# Interface changes in a nanobody designed against a fatty acyl-CoA reductase

Target, fatty acyl-CoA reductase from Cannabis sativa (possibly a single domain): MELGDLVEYLENKTILITGGAGFVAKMFVEKILRTQPNVKKLYVLLRPSQCNSPPQRFQTQVMEKELFRLLRAKWGKEFDSFIWERVEAVGGDISDENLGIKDAILRDHMFKHIDFIVNCAATTDFFERYNYNKLLLYYLRIIIYIYIY

Starting binder, a nanobody (VHH) of 125 residues: QVQLQESGGGLVQAGGSLRLSCAASGRTSSLYAMGWFRQAPGKEREFVATIILSDGNTYYTDSVKGRFTISRDNAKNTVYLQMNSLKPDDTAVYYCAATPQEGRGLGREDYYLYWGQGTQVTVSS

Predicted structure:
């Protein structure tokens, strides 16, 4: 029954999503928000940019995309607040120490409260060197839970 | 979709006071927090103070605690920074910032989605 409870299992959960504004990450964020509106928090890890803050990047590269049209239609004027009550865009990079999150207070809080990590970054990139087997196994478990349900 | 307009900056003698205002317009109903950052010449922009709009909780950088007070008027979509006991080291461009994100990143620049153009505060000795 463990796999059959995945939908209920995400209620009131805190999830870290890596891969930022990538296609797979956008799909996971949209699907979780549409099917699991009672999720507690989605941390979305976005690589730093000189021109745009993480929340600016999330707004333009994720929220405004066609993939989110069903959520926009459903929530209408409340769409922005629905998203931002649940999503926190965080600057970082999965390849860096401590995910590249420089604010130690934020990082320690996140790591203490995250229930799941959904790794949507490409696993064939430079992540393979020392921790590929751990990362891949954990990544596959999360993907299996999300995709099956 | 939110515009922020600062006012109240100027020249003041050390030991004096100023009150900065930041009026928000546009889609302000989704805002979670508003606050102030400052940038002195040749330095990086730094956090000063922020207030959570729903409950009024405030947060300050250590160097301004006891001297600066941030407050809100939600009916006017405006936040204020009352700056007392000003020192020459407080000289900077002060920027209003706002974010719809609910979270714990209140002291970080990259947590804020919207920014004002800044207002100059100069504290002479």
């Amino acid at each position: 029954m463990e796999l059959g409870d995945l939908v209920e299992y995400l209620e009131n959960k805190t999830i870290l999503i890596t891969g930022g504004a990538g296609f797979v990450a956008k799909m996971f964020v949209e699907k979780i928000l549409r099917t699991q509106p009672n999720v507690k928090k989605l941390y979305v890890l976005l690589r730093p940019s000189q021109c745009n803050s993480p929340p600016q990047r999330f707004q333009t590269q994720v929220m405004e995309k066609e993939l989110f049209r069903l959520l926009r239609a459903k929530w209408g004027k409340e769409f922005d607040s629905f998203i931002w009550e649940r999503v926190e865009a965080v600057g970082g990079d999965i390849s860096d120490e401590n995910l590249g999150i420089k604010d130690a207070i934020l990082r320690d809080h996140m790591f203490k409260h995250i229930d799941f990590i959904v790794n949507c970054a490409a696993t064939t990139d430079f992540f393979e060197r020392y921790n590929y087997n751990k990362l891949l196994l954990y990544y596959l478990r999360i993907i299996i839970y999300i995709y099956i349900y | 979709q939110v515009q922020l307009q600062e006012s109240g900056g100027g020249l003041v003698q050390a030991g004096g006071s100023l009150r900065l205002s930041c009026a928000a317009s546009g889609r302000t109903s989704s805002l979670y927090a508003m606050g102030w950052f400052r940038q002195a010449p040749g330095k990086e922009r730094e956090f000063v103070a922020t207030i959570i709009l729903s409950d009024g909780n405030t947060y300050y950088t250590d160097s301004v605690k006891g001297r600066f007070t941030i407050s809100r008027d939600n009916a006017k979509n405006t936040v204020y920074l009352q700056m007392n006991s000003l020192k020459p080291d407080d000289t900077a461009v002060y920027y209003c910032a706002a974010t719809p994100q609910e979270g714990r990143g209140l002291g970080r620049e990259d947590y804020y989605l919207y920014w004002g153009q800044g207002t100059q505060v100069t504290v002479s000795s």

The site was largely helical, with a strand contributing target E88 and A89. From the binder's CDR3, P100 lay against target W84, Q101 sat among target P55, W84 and E88, L113 covered target P55, Q56 and Q59, and R104 reached target H109. From CDR1, R27 formed a salt bridge with target D80, and S30 touched target S81. Numbering is sequential along each chain and follows no antibody scheme.

All structures and outcomes here were computed, and none was confirmed by experiment. Each trial was made from, and compared with, the working design, meaning the best one so far.

## Trial 1: Q101H/E102G/R104P

Q101H/E102G/R104P was expected to give a much weaker binder. In CDR3, Q101 had hydrogen-bonded to the backbone of target A89, the E102 backbone to target K41, and R104 to target H109. The variant could not be placed reliably on the target, so the responsible change remained unknown.

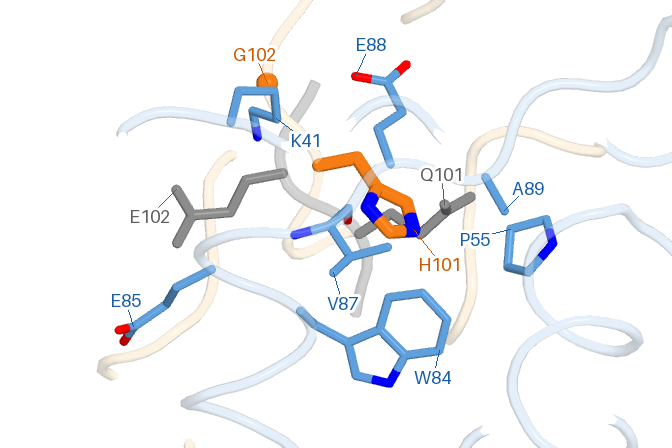
Q101H and E102G near target K41, W84 and E88, with old side chains gray, new ones orange and target residues blue. Each close-up shows one of several predicted models, with close polar atoms joined by dashes; the text goes by what most predictions agree on, which may be fewer bonds.

## Trial 2: S30Y/Q101H

S30Y/Q101H was also predicted to bind far more weakly. It introduced rings in CDR1, beside target S81, and in CDR3, beside target W84, but no dependable binding arrangement emerged. Both trials so far included Q101H, though neither tested it alone.

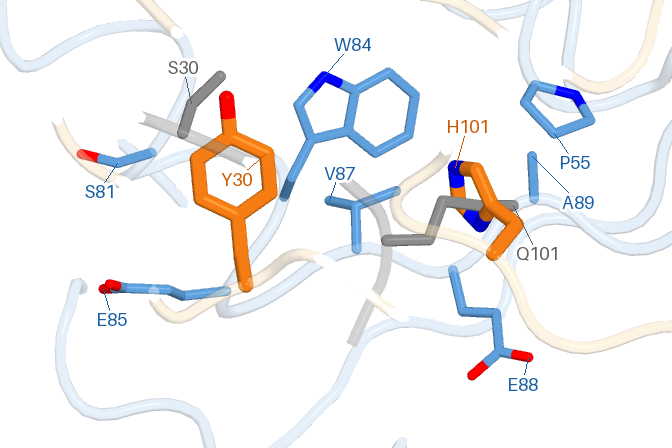
Q101H and S30Y with target P55, S81, W84 and E88.

## Trial 3: S30Y/R104P/Y111R

S30Y/R104P/Y111R was expected to be a much stronger binder and became the working design. Where serine had met only target S81, binder Y30 spread across D80, S81 and W84. P104 gave up arginine's hydrogen bond to target H109 but nestled against I105, L106 and H109, a largely nonpolar patch suited to its ring. In CDR3, R111 kept tyrosine's contact with target E88, added a salt bridge to it and reached L106.

Elsewhere, binder R27 moved from target D80 to K77 and E78, while binder E102 lost both its bond to target K41 and its closeness to the like-charged E85. Broader packing and better charge pairing probably helped, but no single change could be credited.

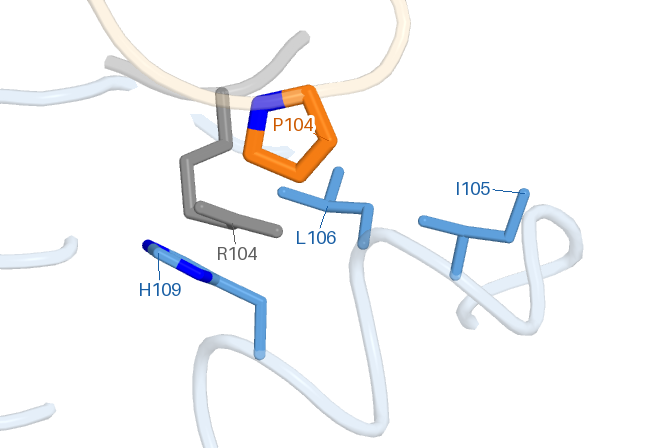
R104P beside target I105, L106 and H109.

## Trial 4: G105Y/L113F

With G105Y/L113F, predicted binding fell sharply. Binder G105 had only grazed target D103, whereas L113 had fitted among target P55, Q56, Q59 and W84. The variant had no reliable placement, perhaps because one or both new rings crowded the CDR3 interface.

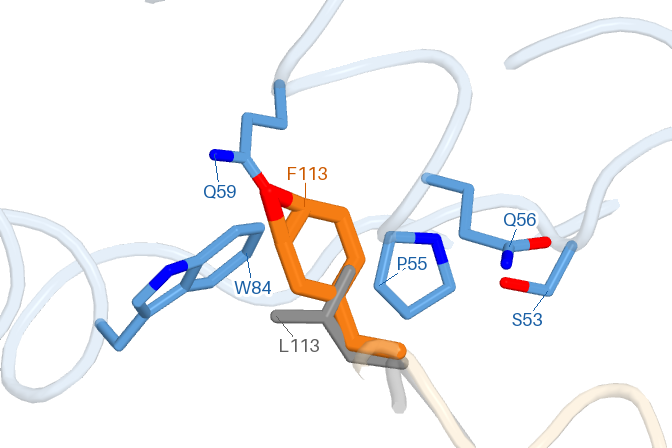
L113F among target P55, Q56, Q59 and W84.

## Trial 5: Y30D/Y112N

A far weaker binder was expected from Y30D/Y112N, and its position on the target was uncertain. Aspartate removed the binder's ring from target W84 and would bring negative charge near target D80, a plausible penalty. Y112N altered a CDR3 residue whose backbone had hydrogen-bonded to target S53, and may also have contributed.

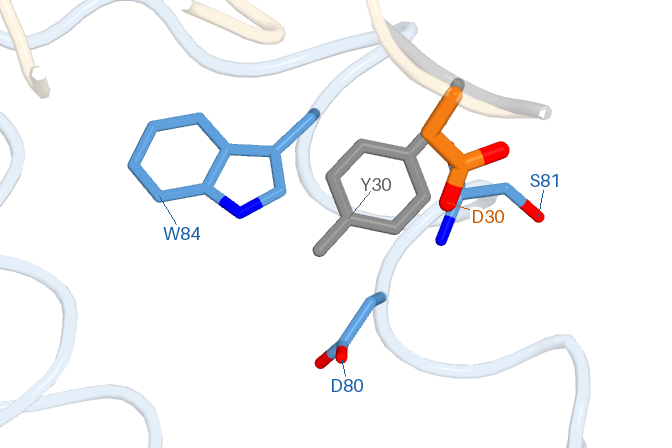
Y30D laid onto the earlier design's pose, with target D80, S81 and W84.

## Trial 6: D110Y/R111K

D110Y/R111K was expected to be a weaker binder. In CDR3, D110 had skimmed target S53, P54 and P55, while Y110 hydrogen-bonded to target D103 and leaned on L106. K111 preserved the salt bridge to target E88 but lost arginine's contact with L106. Binder R108 also lost its packing against target D103, and R27 its bridge to target E78. The tyrosine's new contacts apparently did not compensate.

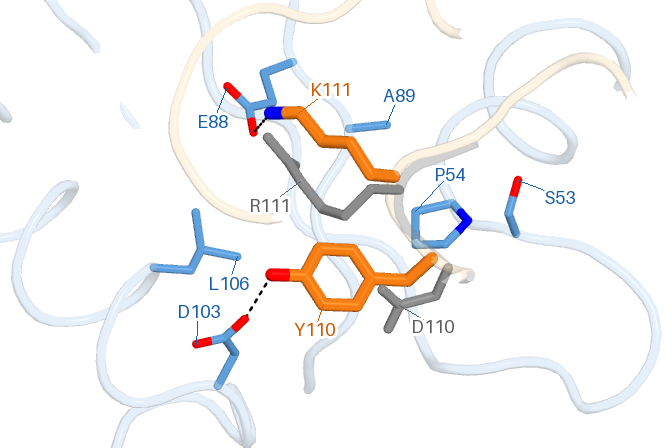
D110Y and R111K with target E88, D103 and L106.

## Trial 7: Y30N/Y114L

Y30N/Y114L greatly weakened predicted binding and left no trustworthy model of the complex. Binder Y114 had only brushed target Q59, while Y30 had covered target D80, S81 and W84. Asparagine is neutral, so loss of the ring could explain both this result and trial 5 without charge repulsion, although each included a second change.

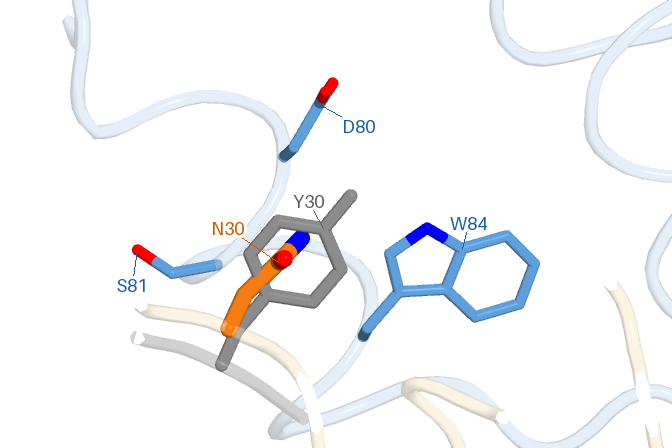
Y30N beside target D80, S81 and W84.

## Trial 8: R27Y/L113Q

The R27Y/L113Q variant was expected to bind much more weakly, and its contacts could not be assigned. Tyrosine removed the charge that had paired binder R27 with target E78. Glutamine put a polar amide where leucine had met the rings of target P55 and W84. Either could have been costly.

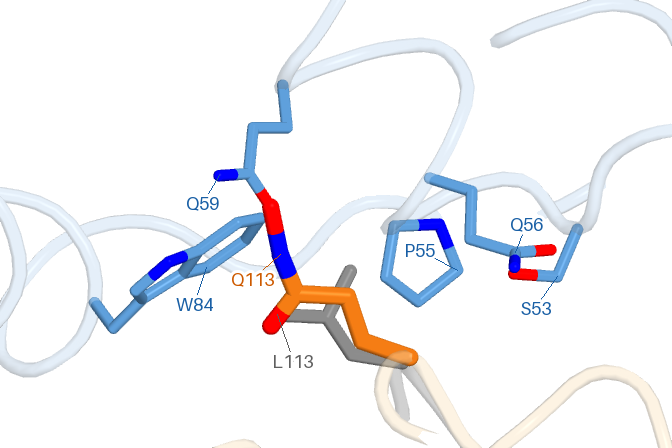
L113Q with target P55, Q56, Q59 and W84.

## Trial 9: D110P/Y114F

D110P/Y114F was predicted to be a far weaker binder. Before and after, binder position 110 made only glancing contact with target S53, P54 and P55, as did position 114 with target Q59. The contacts did not explain the drop; proline may have restricted the CDR3 backbone unfavorably.

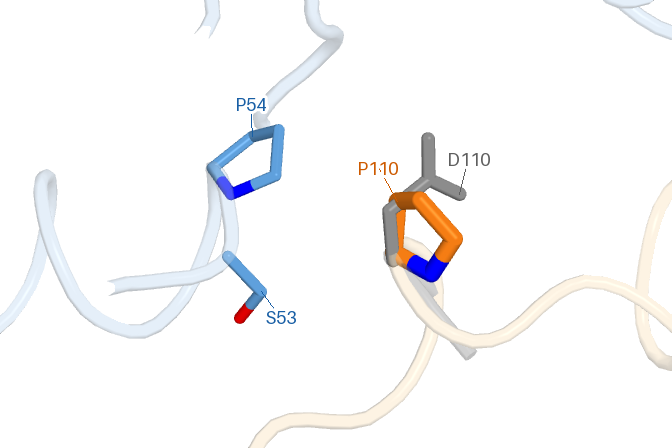
D110P near target S53 and P54.

## Trial 10: P100E/P104H

For P100E/P104H, the expectation was much weaker binding. Binder P100 had rested on target W84, and P104 on target I105, L106 and H109. No convincing complex was obtained with these larger, more polar replacements, which may have disturbed both nonpolar packing and loop shape.

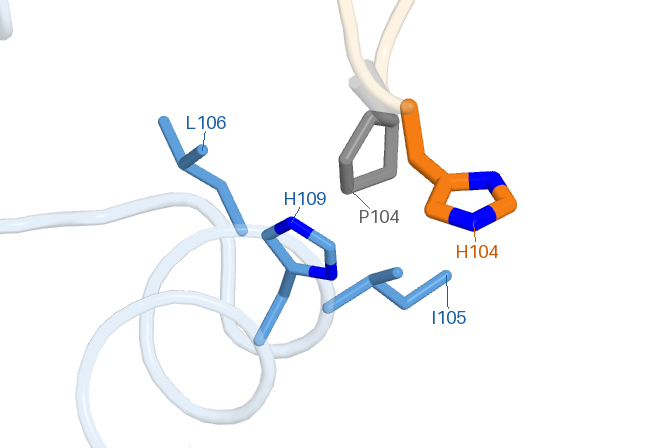
P104H superimposed on the earlier design's pose, with target I105, L106 and H109.

## Trial 11: P100R/P104G/D110E

P100R/P104G/D110E was likewise expected to be a much weaker binder, with no settled orientation. Arginine brought a long, charged side chain to the position beside target W84, and glycine left none for target I105 and L106. Since D110E kept the charge of a peripheral residue, losing the prolines seemed the likelier cause.

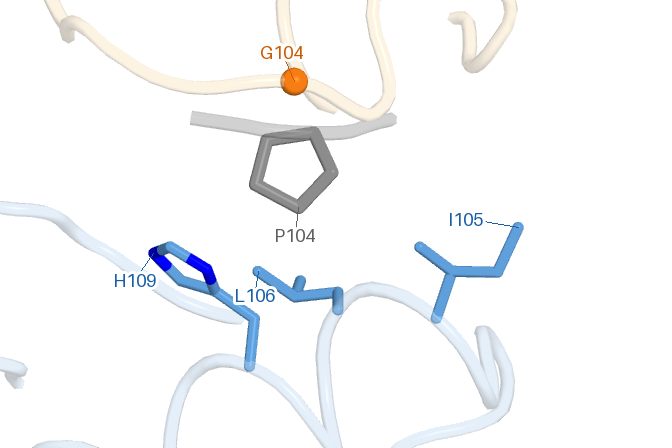
P104G laid onto the earlier design's pose, beside target I105, L106 and H109.

## Trial 12: Y30W/E102K

Y30W/E102K was expected to bind about as well as the working design and was not kept. Binder W30 covered target D80, S81 and W84 as tyrosine had, suggesting that either aromatic ring could serve. Binder position 102 stayed at the fringe, near target E88, despite its reversed charge. The bridge from binder R27 to target E78 disappeared without an evident net cost.

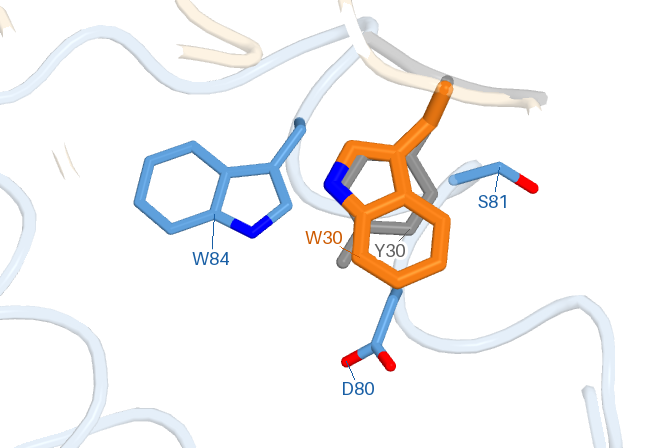
Y30W with target D80, S81 and W84.

## Trial 13: Y30L/R108Y

Y30L/R108Y lowered the predicted binding strength. Binder L30 scarcely reached target D80 and lost tyrosine's packing with S81 and W84. In CDR3, Y108 still lay against target D103 but could not reproduce arginine's salt bridge. New contacts from binder D110 to target P54, and from binder R111 to the target A89 backbone, seemed insufficient to offset this. R27 again lost its bridge to target E78.

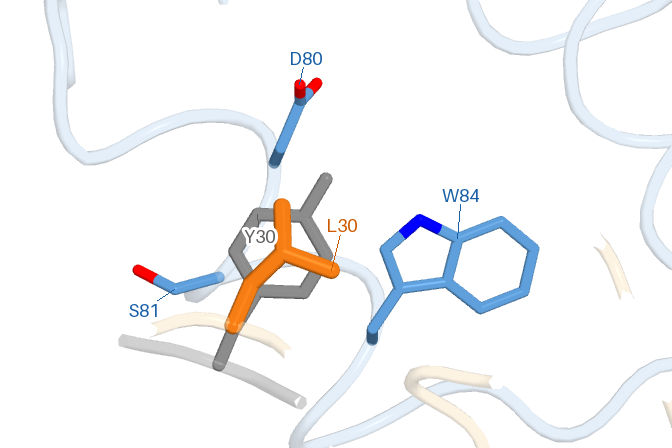
Y30L near target D80, S81 and W84.

## Trial 14: Q101Y/P104S

Much weaker binding was predicted for Q101Y/P104S, which could not be positioned with confidence. Tyrosine may have been too large for the space glutamine occupied among target P55, W84 and E88. Serine would also offer less nonpolar surface than proline to target I105 and L106.

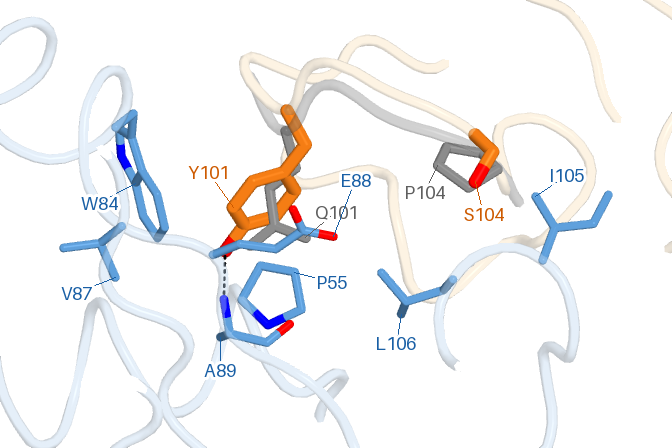
Q101Y and P104S with target P55, W84, E88, I105 and L106.

## Trial 15: G105S/E109P

G105S/E109P was expected to be a stronger binder, and both CDR3 changes were carried forward. Binder S105 hydrogen-bonded to target D103, which glycine had hardly reached; a small hydroxyl is a natural partner for a carboxylate. P109, like glutamate before it, only skirted target S53, but might have stiffened the loop. Binder Q101 lost its packing with target W84. The contributions of the two changes were not separated.

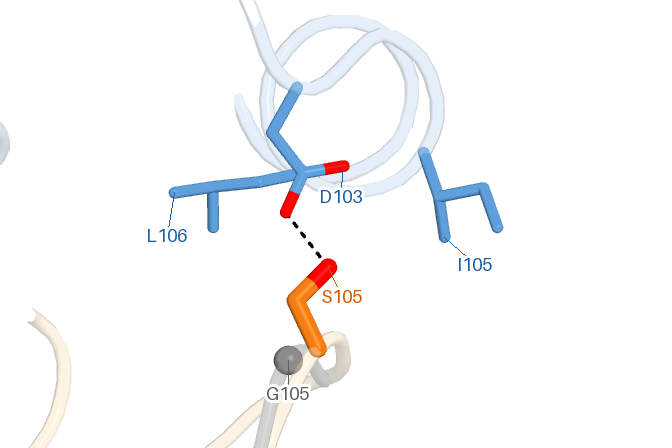
G105S beside target D103, I105 and L106.

## Trial 16: P100L/Y112Q

P100L/Y112Q produced a large fall in expected binding, with no credible bound arrangement. Binder P100 had contacted target W84, and the Y112 backbone had bonded to target S53. Leucine is nonpolar too, so proline's shape may have mattered, though Y112Q could equally have been responsible.

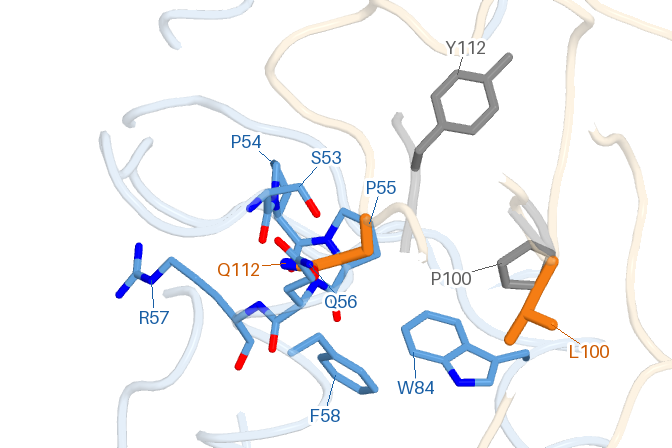
Y112Q and P100L laid onto the earlier design's pose, with target S53, P55 and W84.

## Trial 17: S105T/Y112L

A weaker binder was expected from S105T/Y112L. Binder T105 retained the hydrogen bond to target D103 and added packing against D103 and I105, while L112 retained the backbone bond to target S53. These contacts offered no explanation for the decline.

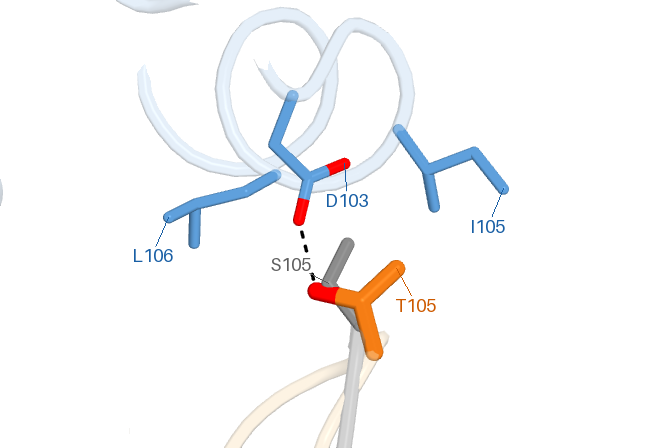
S105T with target D103, I105 and L106.

## Trial 18: L31I/Q101H

L31I/Q101H was predicted to bind more strongly and became the working design. Binder H101 kept glutamine's hydrogen bond to the target A89 backbone and its contacts with P55 and E88, while trading packing against A89 for packing against W84. In CDR1, neither L31 nor I31 touched the target consistently, although an indirect effect remained possible.

Histidine offers both a compact ring and hydrogen bonding, which plausibly suited this spot. Yet Q101H had accompanied large predicted losses in trials 1 and 2, so any benefit appeared to depend on the surrounding sequence.

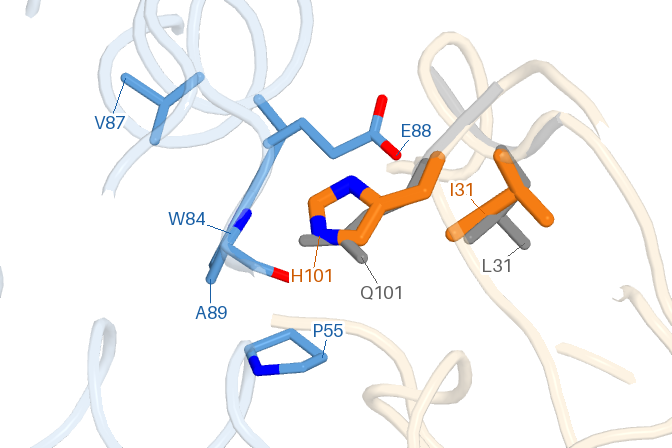
Q101H and L31I with target P55, W84, E88 and A89.

## The final design

The best design carried S30Y/L31I/Q101H/R104P/G105S/E109P/Y111R, from trials 3, 15 and 18. It was expected to be a much stronger binder than the starting nanobody, and its interface was modelled with confidence.

Final sequence: QVQLQESGGGLVQAGGSLRLSCAASGRTSYIYAMGWFRQAPGKEREFVATIILSDGNTYYTDSVKGRFTISRDNAKNTVYLQMNSLKPDDTAVYYCAATPHEGPSLGRPDRYLYWGQGTQVTVSS

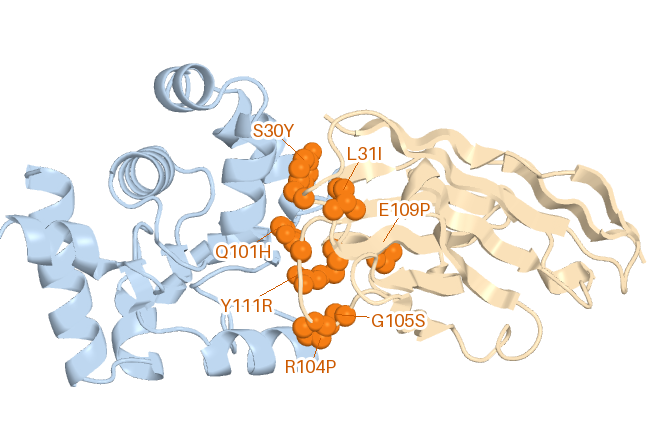
The whole final complex, with the target pale blue, the binder pale orange and side chains that differ from the start as orange spheres.

## What this target wants from a binder

The predictions favored surrounding target W84 with an aromatic residue at binder position 30 (tyrosine or tryptophan), proline at 100, leucine at 113 and, in the final background, histidine at 101. Proline at binder position 104 suited the patch formed by target I105, L106 and H109.

Around this core, they favored partners for the target's acidic residues: binder R111 for E88, and binder R108 and S105 for D103. Binder R27 paired with target E78, though that bridge appeared dispensable in one variant. Tyrosine remained the preferred residue at binder position 112, even though its bond to target S53 came from the backbone.

The disfavored binder variants had nonaromatic residues at 30, replacements for P100, P104, Y112 or L113, tyrosine at 27, 101, 105 or 108, lysine at 111, or substitutions at the lightly engaged D110 and Y114. Every trial combined changes, so these preferences are inferences from predicted combinations.